# Side-chain preferences at an antibody interface with ribosomal protein eL18

The target is the large ribosomal subunit protein eL18: MSSKTNPRLNDLIAELKSTSRETDADVWQDIADRLEKPRRTHAEVNLGRIERYAREEETVVVPGKVLGSGALQKNVTVAAVDFSSSAETKIDQVGETVPLEHVLEENPDGANVRVIR

The starting binder is an antibody Fv: VH: EVQLVESGGGLVQPGRSLRLSCTASGFTFSNAWMSWVRQAPGKGLEWVAEIRNKANNYHTEYAESVKGRFTISRDDSKSIVYLQMNSLRTEDTALYYCTRGRFSVGKSPVYPFNPMKVWGKGTTVTVSS VL: DIQMTQSPSSVSASVGDRVTITCRASQSIYKYFNWYQQKPGKAPKLLIYAASFLRSGVPSRFSGSGSGTDFTLTISSLQPEDFASYFCQQDYSTPYTFGGGTKVEME

Binder residues are marked HC (heavy chain) or LC (light chain), and unmarked residues belong to the target. Numbering runs sequentially along each chain, without an antibody scheme.

The site is largely acidic. It includes a helix carrying E88, D92 and Q93, a strand carrying E96 and T97, and another helix carrying H102, E105 and E106, along with the loop residues E57 and N75. All structures here are predicted, and each outcome comes from comparing modelled interfaces, with nothing measured. Every candidate is made from, and judged against, the running best.

## CDR-H3 along the acidic surface

The first candidate combines HC R102→K with HC F103→T and is disfavored by the calculation. In the starting design, the arginine forms salt bridges with E96 and E106, while the phenylalanine lies against Q93, V94 and G95 and hydrogen-bonds to E96 through its backbone. The variant cannot be placed reliably, so neither its contacts nor the share of each substitution can be read.

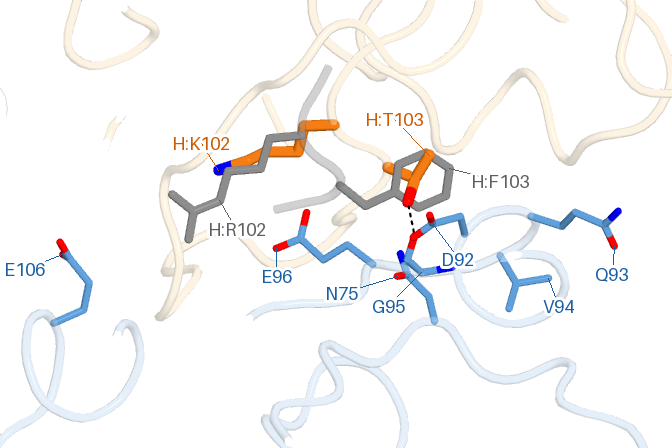
HC R102→K and HC F103→T near Q93, G95, E96 and E106, with old side chains in gray, new ones in orange and target residues in blue. The close-ups each come from a single predicted structure, whose polar contacts are dashed; the description keeps to bonds found in a majority of the models.

With HC K117→M, the modelled interaction gets weaker. The lysine pairs with D92 and hydrogen-bonds to the side chain and backbone of T97. Methionine has a similar reach without the charged amino group, which probably explains the loss, although the model settles on no trustworthy pose.

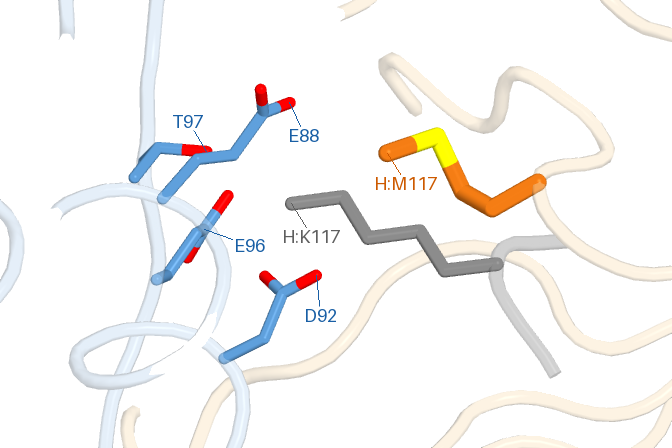
HC K117→M beside E88, D92, E96 and T97.

HC R102→Y underperforms in silico by a wide margin. Tyrosine cannot reproduce the arginine's salt bridges to E96 and E106. Its placement is uncertain, but the result suggests that a positive charge matters between these carboxylates.

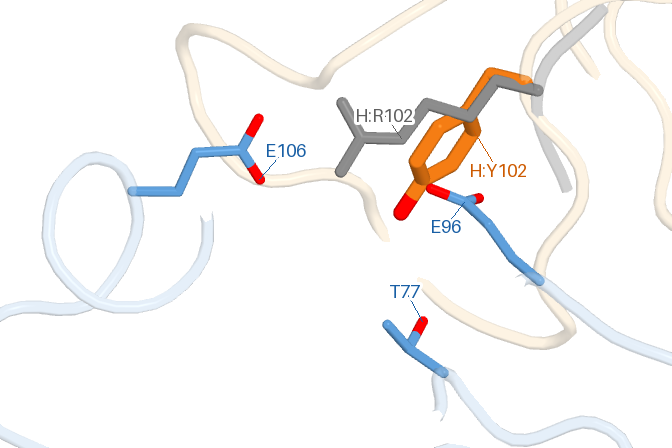
HC R102→Y, overlaid on the earlier design's pose, with T77, E96 and E106.

Pairing HC V105→A with HC K117→Y makes the Fv far less likely to bind, by the model. The valine rests against E57, N75 and V76, and alanine offers less surface there, while tyrosine removes the charge facing D92. No dependable complex emerges, and the two effects cannot be separated.

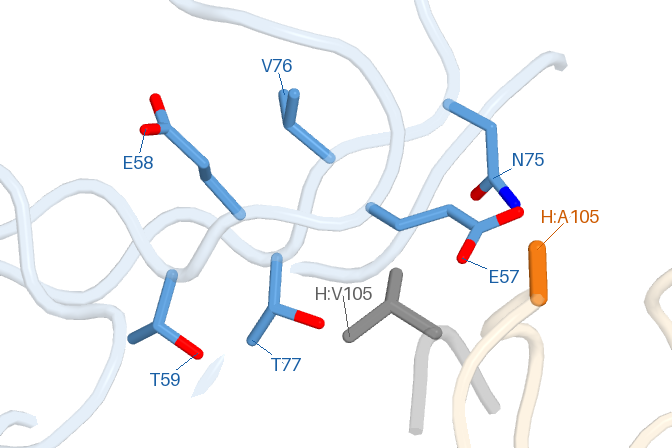
HC V105→A near E57, N75 and V76.

HC V105→S together with HC F113→L is computed to be unfavorable. Serine puts a small polar group in the valine's place, and leucine replaces a ring that lies on V98 and H102. The predicted arrangement is too uncertain to explain the decline, and the starting design remains the running best.

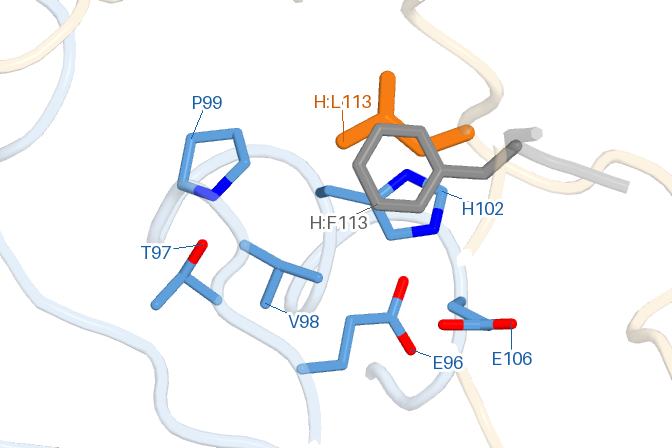
HC F113→L near V98, P99, H102 and E106.

## Around G95, E105 and N75

A candidate carrying HC F103→I and LC Y30→R outperforms the start in silico and becomes the running best. Isoleucine touches just G95, a smaller footprint than the ring's. The light-chain tyrosine only grazed E105, whereas arginine lies against it and forms a salt bridge.

Nearby, HC P109 and the backbone of HC F113 engage E106, and HC F113 also reaches E105. Meanwhile HC R102 lets go of E96, and HC N31 no longer rests on N75. The new charge pair is a plausible source of the gain, but neither substitution is tested alone.

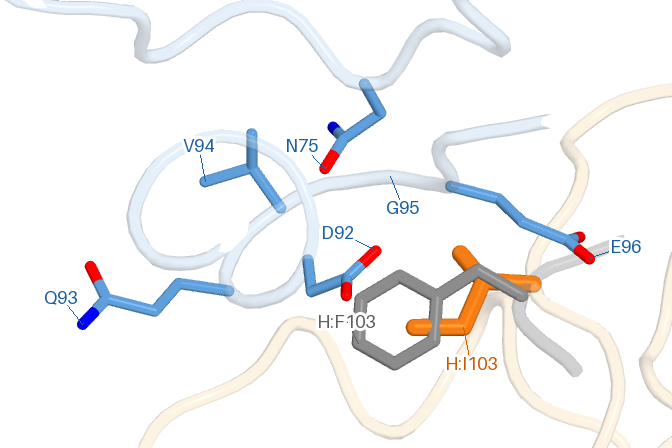
HC F103→I beside Q93, V94, G95 and E96.

Adding HC S104→L and HC Y111→R is favored by the calculation, and both are carried forward. HC position 104 exchanges a glancing contact with T77 for one with E96, and HC position 111 stays at the fringe of E106. HC R102 regains its salt bridge with E96, while HC K117 loses its own with D92 and some light-chain packing disappears. These contacts do not clearly explain the improvement, though added positive charge may suit the acidic surface.

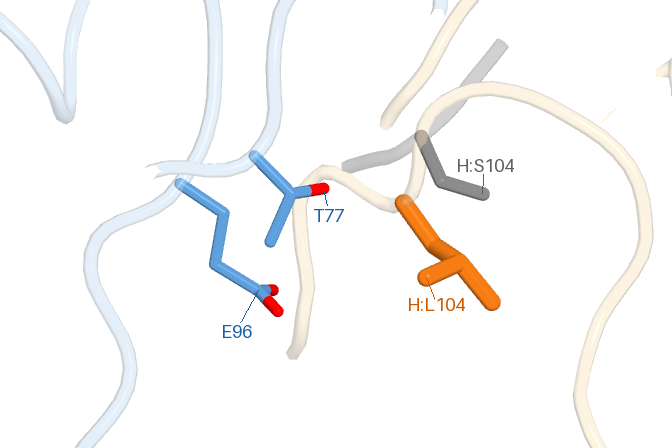
HC S104→L near T77 and E96.

The modelled interaction gets stronger with HC V105→G, which joins the running best. The valine's packing against E57, N75 and V76 gives way to hydrogen bonds from the backbones of HC G105 and HC I103 to N75. Having no side chain, glycine may let the loop approach more closely or adopt a shape that presents its main chain to the asparagine.

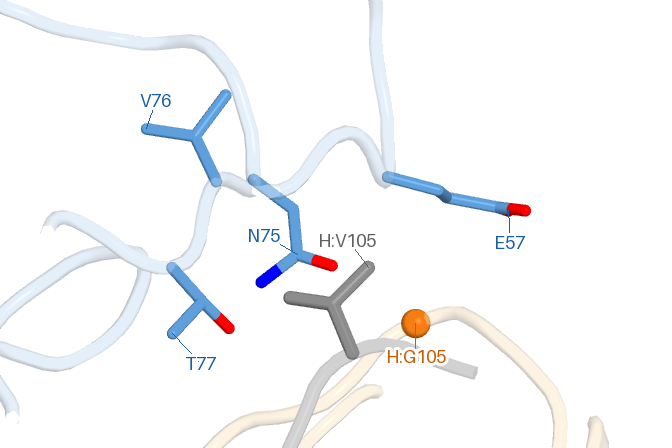
HC V105→G with E57, N75, V76 and T77.

## The H102 helix and the rim

HC F113→L, now made alone, leaves the predicted binding about the same and is not kept. The phenylalanine covers H102, E105 and E106, with a backbone hydrogen bond to E106, whereas leucine settles on V98 and H102. HC P109 leaves E106, but neighbors appear to compensate: HC V110 meets V103 and E106, and the backbone of HC R111 bonds to H102. An aromatic ring therefore seems dispensable in this background.

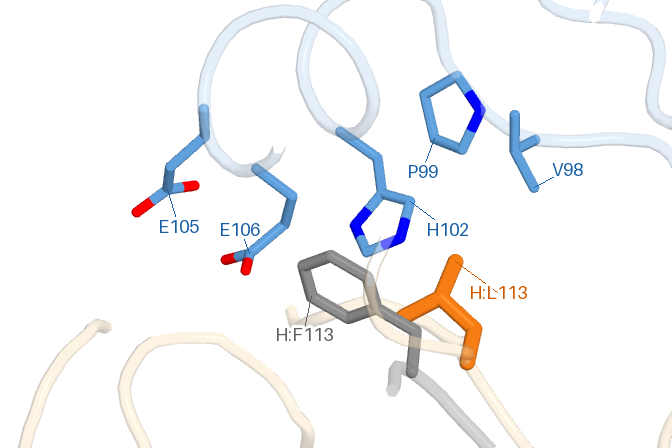
HC F113→L among V98, H102, E105 and E106.

The calculation is essentially indifferent to HC T28→M combined with LC F53→G, so the running best stands. Methionine loses the threonine's side-chain hydrogen bond to Q93 but preserves the bond between their backbones. Glycine gives up the ring's packing on P99 and E101. New contacts elsewhere, including a salt bridge from LC K31 to E15 and hydrogen bonds to the T97 backbone, may offset these losses and that of the salt bridge from HC R100 to D92.

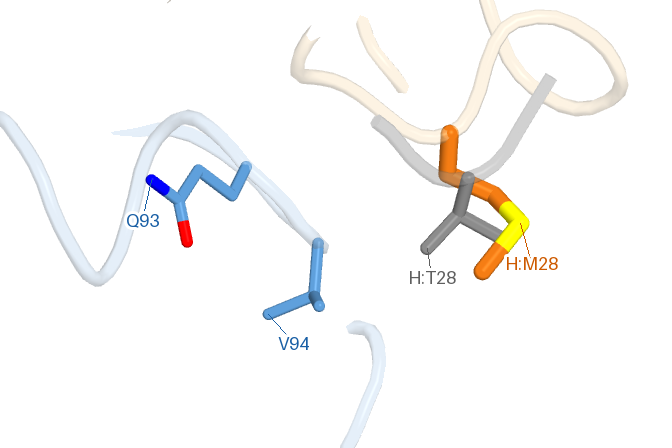
HC T28→M beside Q93 and V94.

A candidate with HC L104→S and HC F113→H is less likely to bind, by the model. Serine, like leucine, hardly reaches the target. Histidine retains the contacts with H102 and E106 but loses E105. Its more polar ring may suit this patch less well than phenylalanine or leucine, although the serine could equally be responsible.

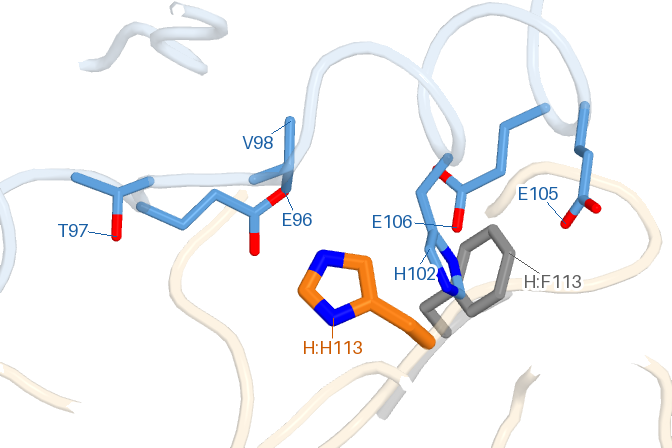
HC F113→H near H102, E105 and E106.

LC F53→I performs on a par with the running best in silico and is not adopted. Isoleucine still rests on P99 and trades E101 for H102, while HC P109 and LC Y49 lose their packing on E106 and P99, respectively. Taken with the glycine variant, this suggests a tolerant position.

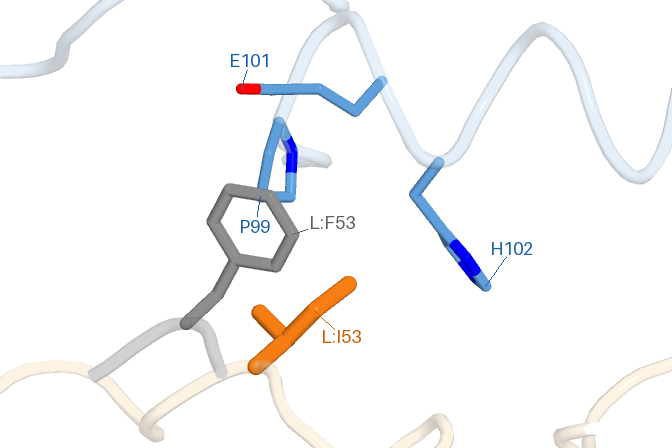
LC F53→I with P99, E101 and H102.

With LC A50→S and LC S56→E, the modelled interaction hardly changes, and neither is retained. LC S50 only brushes H102, where alanine sat against it. LC E56 still touches E88, but it forfeits the hydrogen bonds to S85 and E88 and brings like charges together. HC R100 also loses its salt bridge to D92. The contacts would suggest a penalty and do not account for the neutral result.

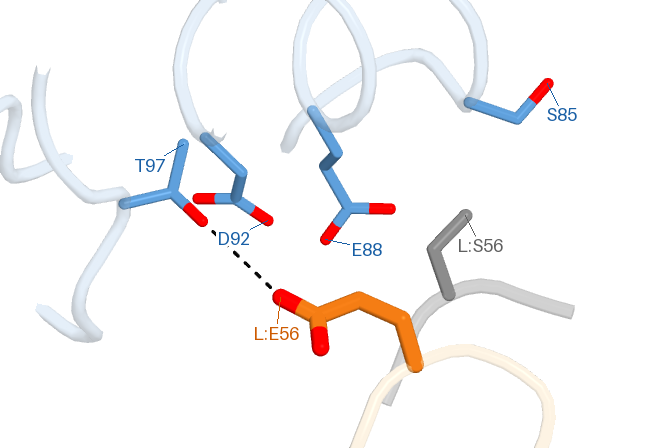
LC S56→E near S85, E88 and D92.

## CDR-H3 between N75 and E96

HC I103→Y with HC L104→S is strongly disfavored by the calculation. Isoleucine lies on V94 and G95, with its backbone bonded to N75. Tyrosine instead contacts D92 and G95 and bonds to the Q93 backbone, while HC position 104 remains peripheral. HC N31 gains hydrogen bonds, but the salt bridges from HC R100 to D92 and from HC R102 to E96 are lost. The larger ring may displace the loop, though a contribution from the serine cannot be excluded.

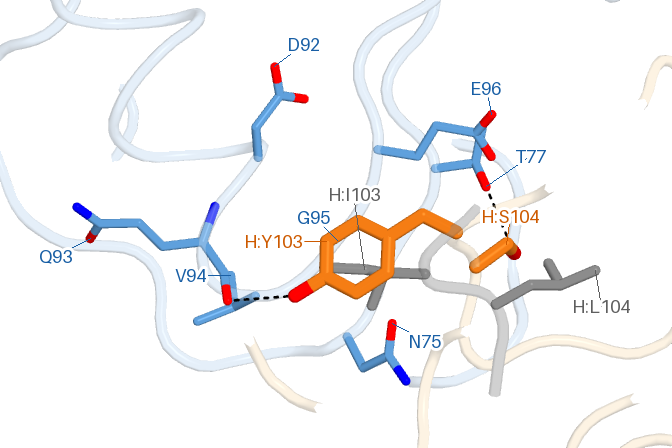
HC I103→Y and HC L104→S near N75, D92, Q93, G95 and E96.

The combination of HC R102→K and HC G105→K underperforms in silico. HC K102 preserves the salt bridges to E96 and E106. HC K105 keeps the backbone bond to N75, adds packing on E57 and N75, and pairs with E56. However, HC R100 loses its salt bridge to D92 and HC P109 comes away from E106. Those losses may outweigh the local gains, but the cost cannot be assigned to either lysine.

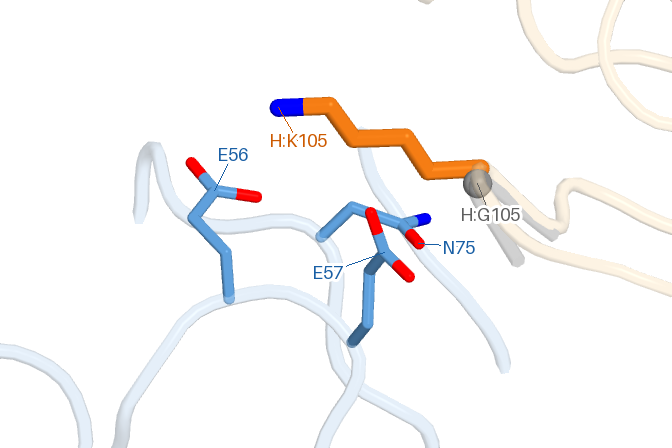
HC G105→K with E56, E57 and N75.

## The interface as a whole

The best design overall carries HC F103→I, HC S104→L, HC V105→G, HC Y111→R and LC Y30→R. By the model, it is far more likely to bind than the start, and its interface is predicted with confidence.

Its sequence is: VH: EVQLVESGGGLVQPGRSLRLSCTASGFTFSNAWMSWVRQAPGKGLEWVAEIRNKANNYHTEYAESVKGRFTISRDDSKSIVYLQMNSLRTEDTALYYCTRGRILGGKSPVRPFNPMKVWGKGTTVTVSS VL: DIQMTQSPSSVSASVGDRVTITCRASQSIRKYFNWYQQKPGKAPKLLIYAASFLRSGVPSRFSGSGSGTDFTLTISSLQPEDFASYFCQQDYSTPYTFGGGTKVEME

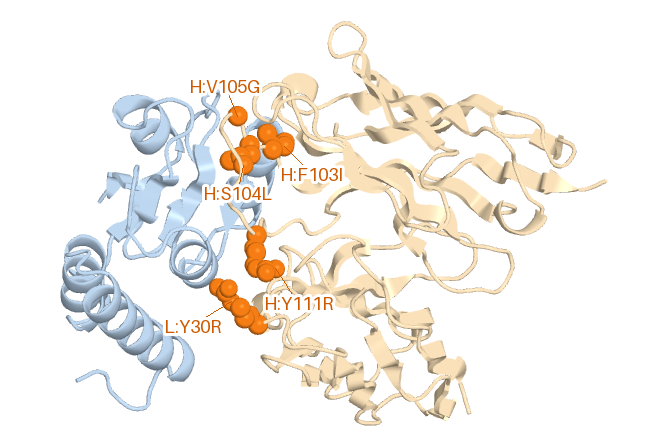
The whole final complex, with the target in pale blue, the binder in pale orange and side chains that differ from the start as orange spheres.

The predictions favor positive side chains placed against the target's carboxylates: HC R102 at E96 and E106, HC K117 at D92 and E96, HC R100 and LC R55 at D92, and LC R30 at E105. The evidence is most direct for HC R102 and HC K117, where single uncharged replacements are computed to be unfavorable.

Near N75, the predictions favor glycine at HC position 105, with the backbone making the contact. They also favor HC I103 over V94 and G95, along with the peripheral HC L104 and HC R111, although these residues, like LC R30, are supported only by paired substitutions. Against H102, HC position 113 appears to suit a hydrophobic side chain, either phenylalanine or leucine. HC position 28 and LC positions 50, 53 and 56 tolerate the changes tried.

The calculations argue against removing the charge at HC position 102 or 117 and, more tentatively, against tyrosine at HC position 103 or histidine at HC position 113. They also caution against adding positive charge indiscriminately, since even on this acidic surface a candidate can gain a salt bridge and have a weaker modelled interaction.